# Design review: a minibinder against PilM

The target was the bacterial pilus assembly protein PilM, or a portion of it.

Target sequence: LPMGANTIGILDIGNTMTTLSVMQNGKIIYTREQVFGGKQLTLEIQSRYGLSLEEASRAKKDRSLPDDYEIEVLDPFLDAVVQQAARSLQFFFSSSQFNEIDHILLA

Starting binder, 88 residues: SSESRRSFSFRALRALAIVDQARREGRLDEEAREALRELLRAVEEGDFGLSSEQRRRFHRKVKEALEGNPDALDEVIDVFKDLLKELV

The two are predicted to dock like this:
């Protein structure tokens, strides 16, 4: 089997932190954390719609948001998530020789 | 986190990162085209865990991009943004 056949990446998008971890043979061999997560989405909702933090959190969970939410708030946030993940992966790719790494898991 | 999980091959995620960079730069050079072909191979092999509808949409947009329409890069990335919506 190629080297890295049991190499798995985990991208965990939490409330305050987004973490990319790479595990090989059950052991974490790389971790990168960014202060970025669901809280940033909640803060943008709060700012755009003039809501309290509690109101924004509830509206996010309930999907009770104005018609422009997906285009003006959610899509830019997801674009930022993609960019942050790509930067973390680019750094990992450039610092490793894992031509045979098989999988990265989104969590 | 106990949310849904999806796994991606290392080569496919590398290709996705290259496609995203090309999208942001508005370029469709040979590096971007090679990355698109790798993504197509990965999806055909069942990578990313796409639904049937997502797979059809993905294949369509990759082919449009390879035919020289760089606007299709946004839509290739949109398929993966849709996966991320499940996590937030």
């Amino acid at each position: 089997l190629p080297m890295g056949a049991n190499t798995i990446g985990i991208l965990d998008i939490g409330n305050t932190m987004t973490t990319l971890s790479v595990m090989q043979n059950g052991k974490i061999i790389y971790t990168r954390e960014q202060v970025f997560g669901g809280k940033q989405l909640t803060l943008e909702i709060q700012s755009r719609y003039g809501l309290s933090l509690e109101e924004a959190s509830r509206a996010k969970k309930d999907r009770s948001l104005p018609d422009d939410y997906e285009i003006e708030v959610l899509d830019p946030f997801l674009d930022a998530v993609v960019q942050q993940a790509a930067r973390s992966l680019q750094f990992f790719f450039s610092s490793s020789q894992f031509n045979e790494i098989d999988h990265i898991l989104l969590a | 986190s106990s949310e849904s999980r999806r796994s991606f091959s290392f080569r496919a995620l590398r290709a996705l990162a290259i496609v995203d960079q090309a999208r942001r730069e508005g370029r469709l050079d040979e590096e971007a085209r090679e990355a698109l072909r790798e993504l197509l191979r990965a999806v055909e092999e069942g990578d990313f865990g796409l639904s049937s509808e997502q797979r059809r949409r993905f294949h369509r947009k990759v082919k449009e991009a390879l035919e020289g329409n760089p606007d299709a890069l946004d839509e290739v990335i949109d398929v993966f943004k849709d996966l991320l919506k499940e996590l937030v």

The binder's short strand paired with PilM's strand at Ile104 and Leu106. Its first and fourth helices lay against the target's helical surface, covering hydrophobic residues and forming salt bridges with PilM's Glu70, Asp75 and Asp79. All structures and binding changes here were computational predictions, not experimental observations.

Every swap was made in the binder, on the running best.

## 1. V88R

Val88, the binder's last residue, rested on PilM's Phe77. Versus the running best, V88R was predicted to bind far worse and was dropped. No reliable pose emerged, perhaps because a long, charged side chain suited this apolar patch poorly.

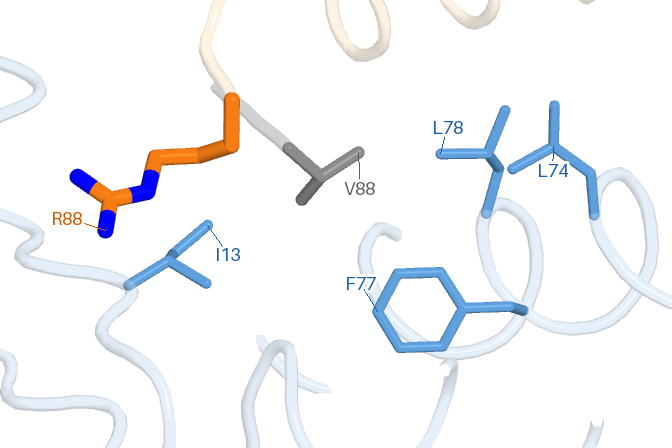
V88R near PilM's Ile13, Leu74, Phe77 and Leu78, with the old side chain gray, the new one orange and target residues blue. Throughout, dashed lines are the polar contacts of just the one model drawn; some don't hold up in repeat predictions, and the text doesn't count them.

## 2. S9R, R14I and K81R

Ser9 grazed the target's Asp102 and His103, and Arg14 lay on its Phe93. Lys81 formed salt bridges with PilM's Asp75 and Asp79. With these swaps, the binder was expected to bind much less tightly, and none was kept. The model could not place it confidently, and no single swap could be blamed.

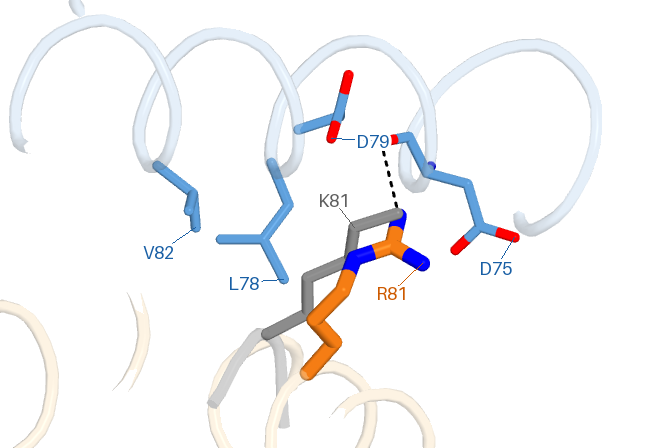
K81R beside PilM's Asp75, Leu78, Asp79 and Val82.

## 3. A17L

Ala17, in the first helix, touched PilM's Ala86. In predicted binding, A17L was far superior and became the running best. Leu17 reached both Ala86 and Phe93 on the target, while the binder's Phe80 gained contact with PilM's Val82 and Leu106. The larger hydrophobic side chain probably filled space that alanine had left empty.

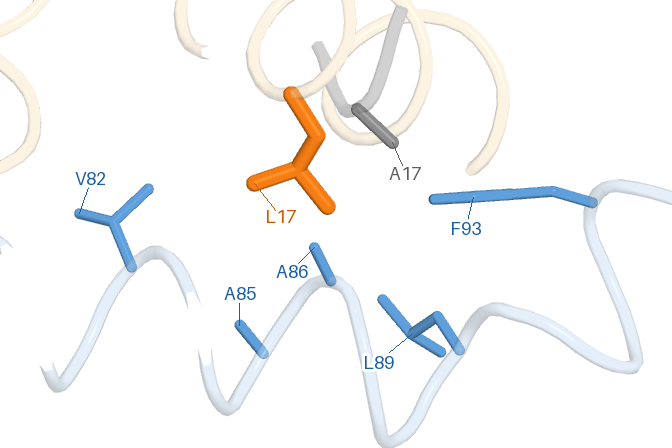
A17L among PilM's Val82, Ala86, Leu89 and Phe93.

## 4. R6F

Arg6, in the strand, made a backbone hydrogen bond with PilM's Leu106. R6F was flagged as a possible no-op for predicted affinity and was not adopted. Phe6 kept that bond, which needs no particular side chain. The binder's Phe8 gained a backbone bond to PilM's His103, but some packing on the target's Phe92 and Phe93 was lost.

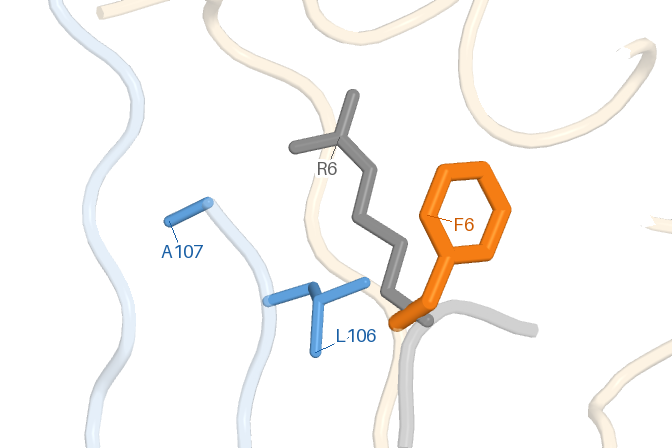
R6F beside PilM's Leu106 and Ala107.

## 5. L84K

Leu84, in the fourth helix, sat against PilM's Val81. The predicted call on L84K was sharply reduced binding, so leucine stayed. The variant had no dependable pose. Burying lysine's charge among hydrophobic residues was the likely cost.

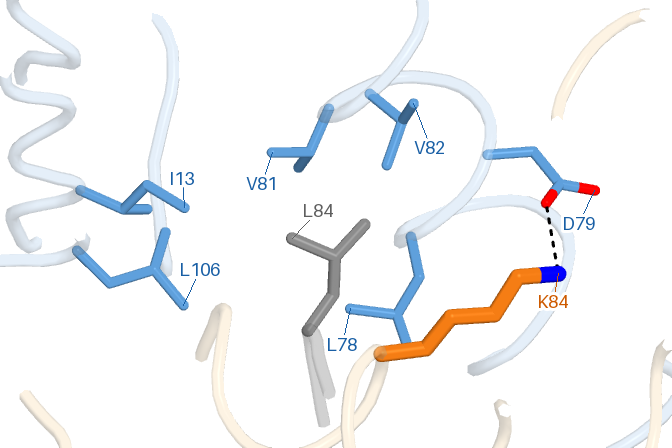
L84K near PilM's Leu78, Val81, Val82 and Leu106.

## 6. F10G

Phe10, at the start of the first helix, contacted PilM's Phe92, Phe93, Ile101 and Ile104 and made a backbone bond with its Asp102. The F10G variant was computed to bind more tightly and became the running best.

Gly10 gave up that packing but bonded to the backbones of both Ile101 and Asp102. The binder's Arg14 gained a hydrogen bond to the backbone of PilM's Asn99, although Leu17 lost contact with the target's Phe93. Removing the ring may have let the binder's backbone settle closer to this target loop.

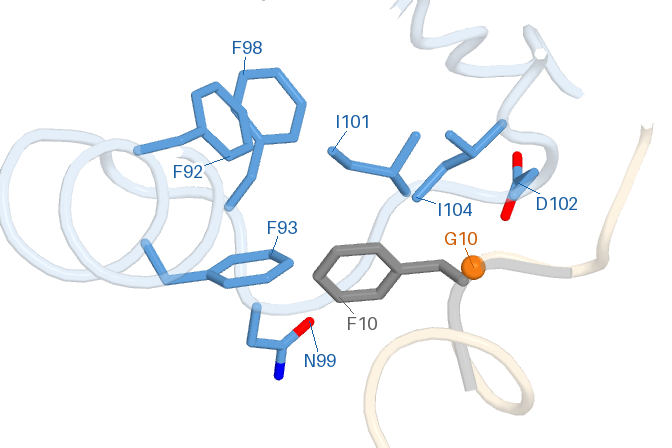
F10G near PilM's Phe92, Phe93, Ile101, Asp102 and Ile104.

## 7. E3K

Glu3, in the N-terminal loop, only brushed PilM's Leu105. Versus the running best, E3K was predicted to bind about equally well and was set aside. Lys3 made no lasting target contact, so the reversed charge presumably had little to act on.

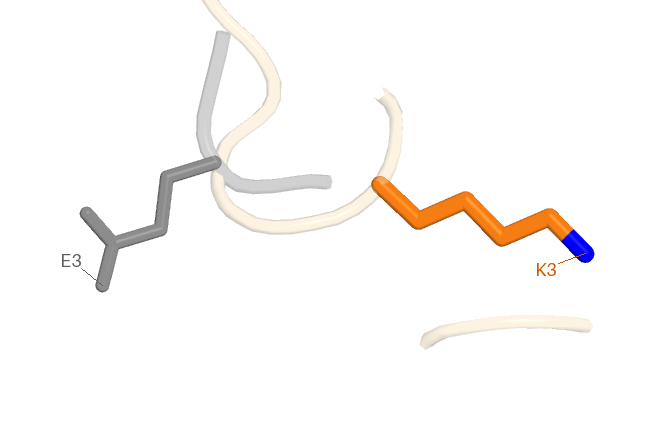
E3K, with the old binder laid onto the new pose and no target residue close enough to draw.

## 8. S7E

Ser7, in the strand, lightly touched PilM's Ile104 and Leu105. With S7E, the binder was expected to bind about as tightly, and serine stayed. Glu7 leaned on the target's Leu105, and the binder's Arg5 reached PilM's Ala107, but these peripheral contacts apparently added little.

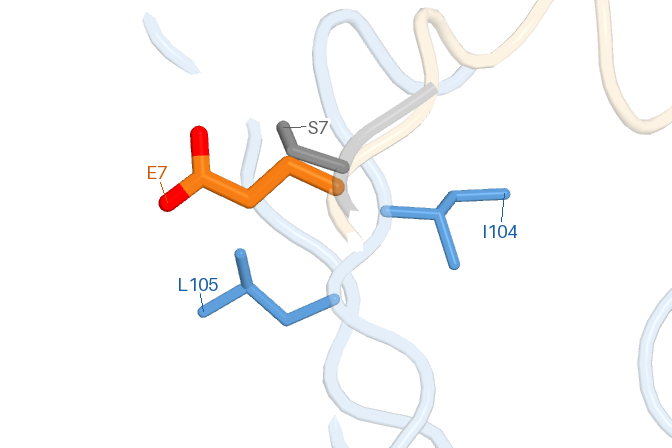
S7E beside PilM's Ile104 and Leu105.

## 9. S9V

Ser9, also in the strand, skimmed PilM's Ile101, Asp102 and His103. S9V left the binder far inferior in modelled binding and was discarded. No trustworthy pose was found, which serine's faint contacts did not explain. The earlier variant containing Arg9 had also failed to dock convincingly, so this spot may need a small polar residue.

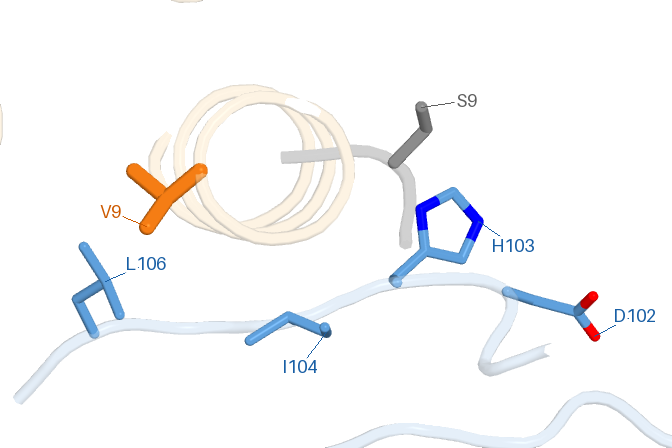
S9V, laid onto the earlier design's pose, near PilM's Asp102, His103 and Ile104.

## 10. L13A, L87Y and V88Q

The binder's Leu13 packed against PilM's Leu89 and Ile104, Leu87 against its Leu106, and Val88 against its Phe77. The trio was flagged for a large predicted affinity loss and was rejected. The pose became uncertain. Disturbing three hydrophobic contacts at once was a plausible cause, though their shares could not be separated.

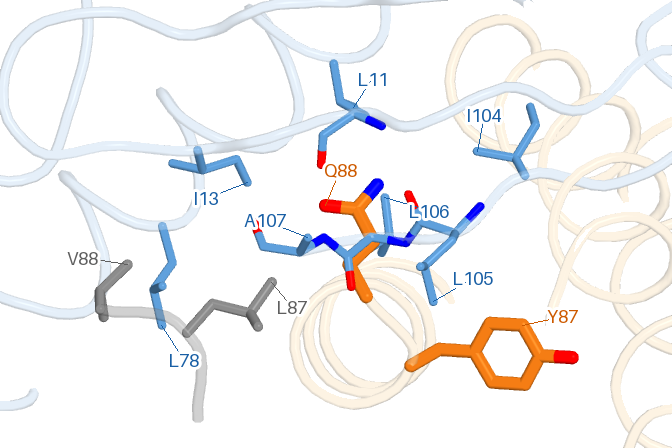
V88Q and L87Y, laid onto the earlier design's pose, near PilM's Ile13, Leu78, Leu106 and Ala107.

## 11. L13N, R24K and V88F

Leu13 and Val88 had the same partners as before. Arg24 hydrogen-bonded to the backbone of PilM's Asp79 and lay against its Gln83. The predicted call was greatly reduced binding, and the running best stood.

Phe88 spread across the target's Ile13, Phe77, Leu78 and Val81, but Asn13 and Lys24 scarcely reached their partners. The binder's Arg14, Asp20 and Phe80 also lost packing. A loosened first helix may have outweighed any benefit at the C-terminus.

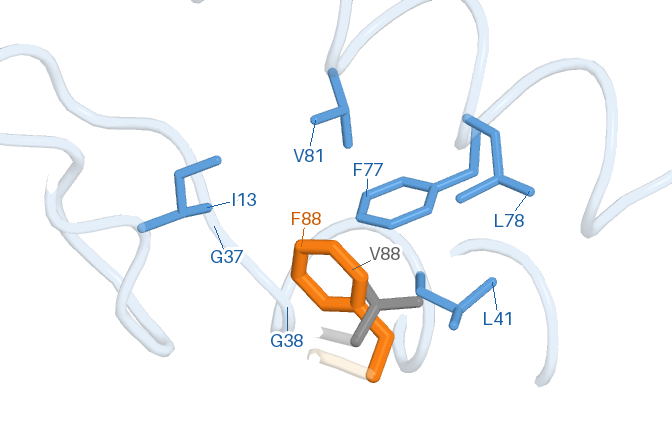
V88F among PilM's Ile13, Phe77, Leu78 and Val81.

## 12. R6V, F8Y and K85L

Arg6 and Phe8 made backbone bonds with the target strand, and both touched its Leu106. Lys85 formed a salt bridge with PilM's Glu70 and lay along its Leu74 and Leu78. This variant was computed to bind less tightly and was not kept.

The backbone bonds survived, but Val6 no longer packed on the target's Leu106, and Leu85 touched only its Leu74. The missing salt bridge was a reasonable suspect, though K85L was not tested alone.

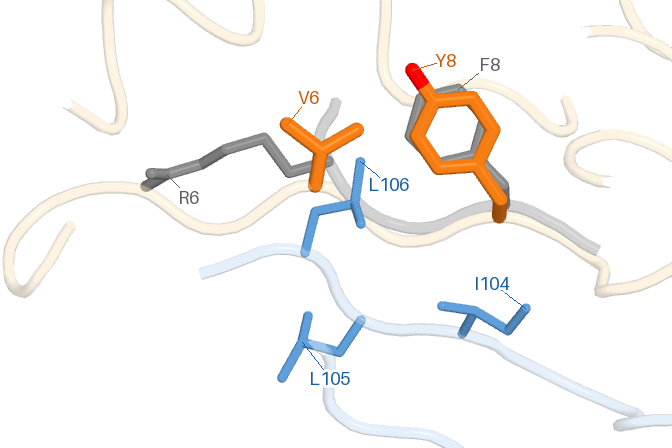
F8Y and R6V along PilM's Ile104, Leu105 and Leu106.

## 13. G10M

Gly10 made backbone bonds with PilM's Ile101 and Asp102. Versus the running best, G10M was predicted to bind far worse, so glycine stayed. Met10 packed against the target's Phe93, Ile101 and Ile104 but lost both bonds. As with phenylalanine, side-chain bulk seemed to hinder a close backbone fit.

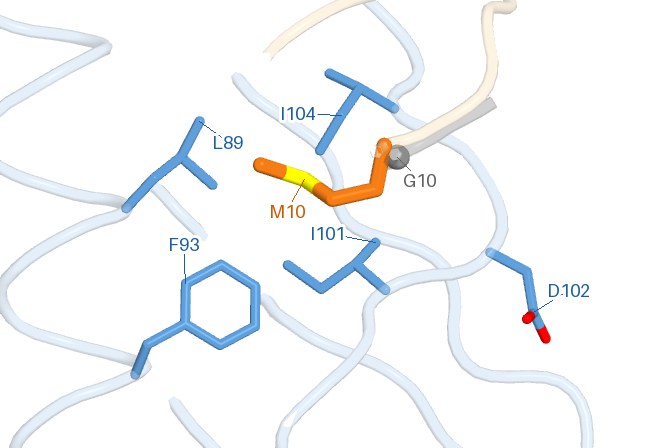
G10M near PilM's Leu89, Phe93, Ile101, Asp102 and Ile104.

## 14. R6F

In the Gly10 background, Arg6 both packed against PilM's Leu106 and bonded to its backbone. With R6F, the binder was expected to bind about as tightly, and the swap was not adopted. Phe6 kept only the backbone bond, while the binder's Arg11 and Arg14 gained polar contacts with PilM's Glu100. The side chain at position 6 seemed to matter little.

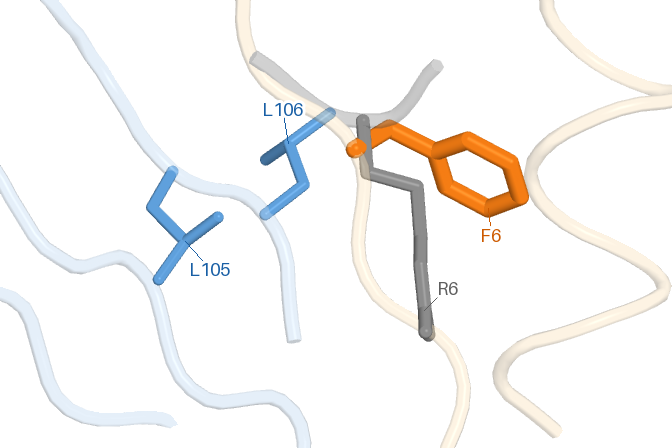
R6F beside PilM's Leu105 and Leu106.

## 15. L87T

Leu87, late in the fourth helix, rested on PilM's Leu106. In predicted binding, L87T was inferior to the running best and was dropped. Thr87 lost that contact and only grazed the target's Ile13. Threonine was probably too short and polar to cover this surface.

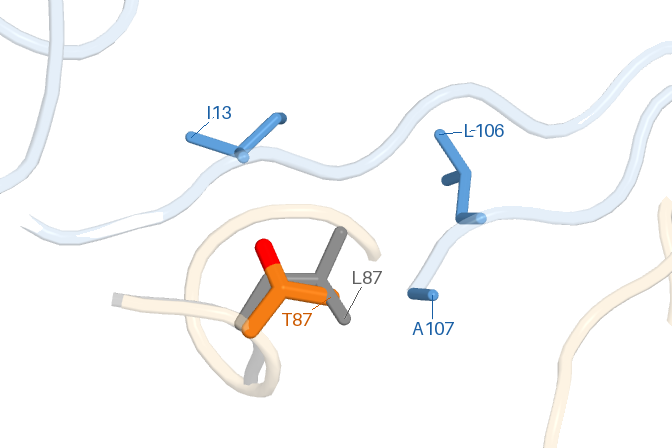
L87T near PilM's Ile13, Leu106 and Ala107.

## 16. E3K, R6F and F58M

Glu3 brushed PilM's Leu105, and Arg6 bonded to and packed against its Leu106. Phe58, in the third helix, had no persistent target contact. The combination was flagged for a predicted affinity gain and became the running best.

Lys3 and Met58 made no stable contact with PilM, Phe6 kept the backbone bond, and the binder's Arg5 picked up the target's Leu105. These contacts did not clearly explain the gain. E3K and R6F had each been neutral alone, but F58M was never isolated, so no single swap earned the credit.

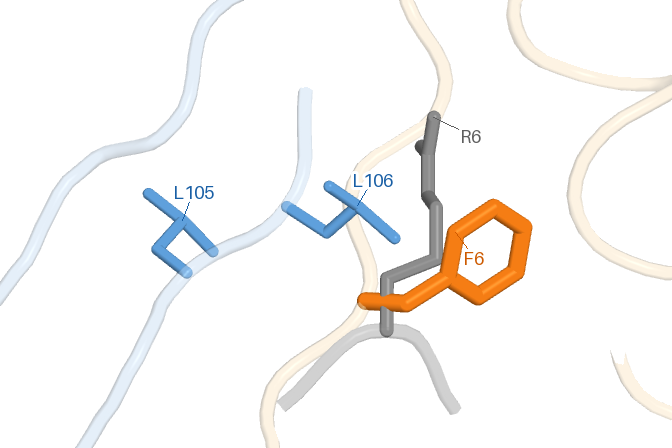
R6F next to PilM's Leu105 and Leu106.

## The final design

The best design overall carried E3K, R6F, F10G, A17L and F58M. It was predicted to bind far better than the start, with a confidently modelled interface.

Final sequence: SSKSRFSFSGRALRALLIVDQARREGRLDEEAREALRELLRAVEEGDFGLSSEQRRRMHRKVKEALEGNPDALDEVIDVFKDLLKELV

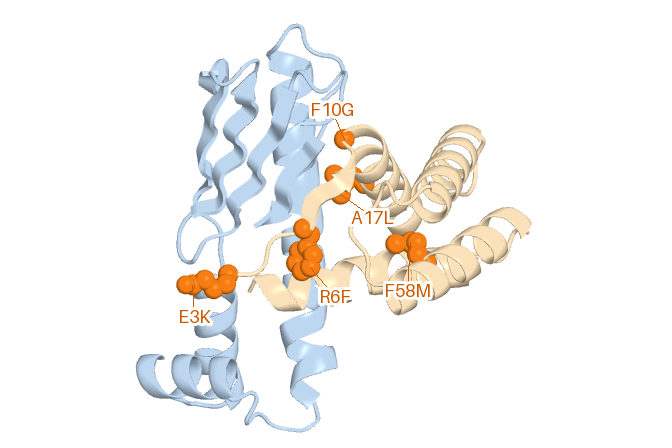
The final complex, with PilM pale blue, the binder pale orange and side chains that differ from the start as orange spheres.

## What PilM wants from a binder

The predictions favored backbone pairing from binder positions 6, 8 and 10 to PilM's Leu106, Ile104, Asp102 and Ile101. Glycine at 10 was preferred to bulkier residues, and serine at 9 was best left alone. Positions 3, 6 and 7 tolerated the single swaps tried.

On the target's hydrophobic surface, they favored leucine at binder position 17 against PilM's Ala86, at 84 against its Val81 and at 87 against its Leu106. The binder's Leu13, Phe80 and Val88 completed that cover. The best model also paired the binder's Arg23, Arg24, Lys81 and Lys85 with PilM's acidic Asp79, Asp75 and Glu70, though none of these was tested singly.

The predictions argued against positive charge at binder positions 84 and 88, a short polar residue at 87, valine at 9, and bulk at 10 that trades backbone hydrogen bonds for packing.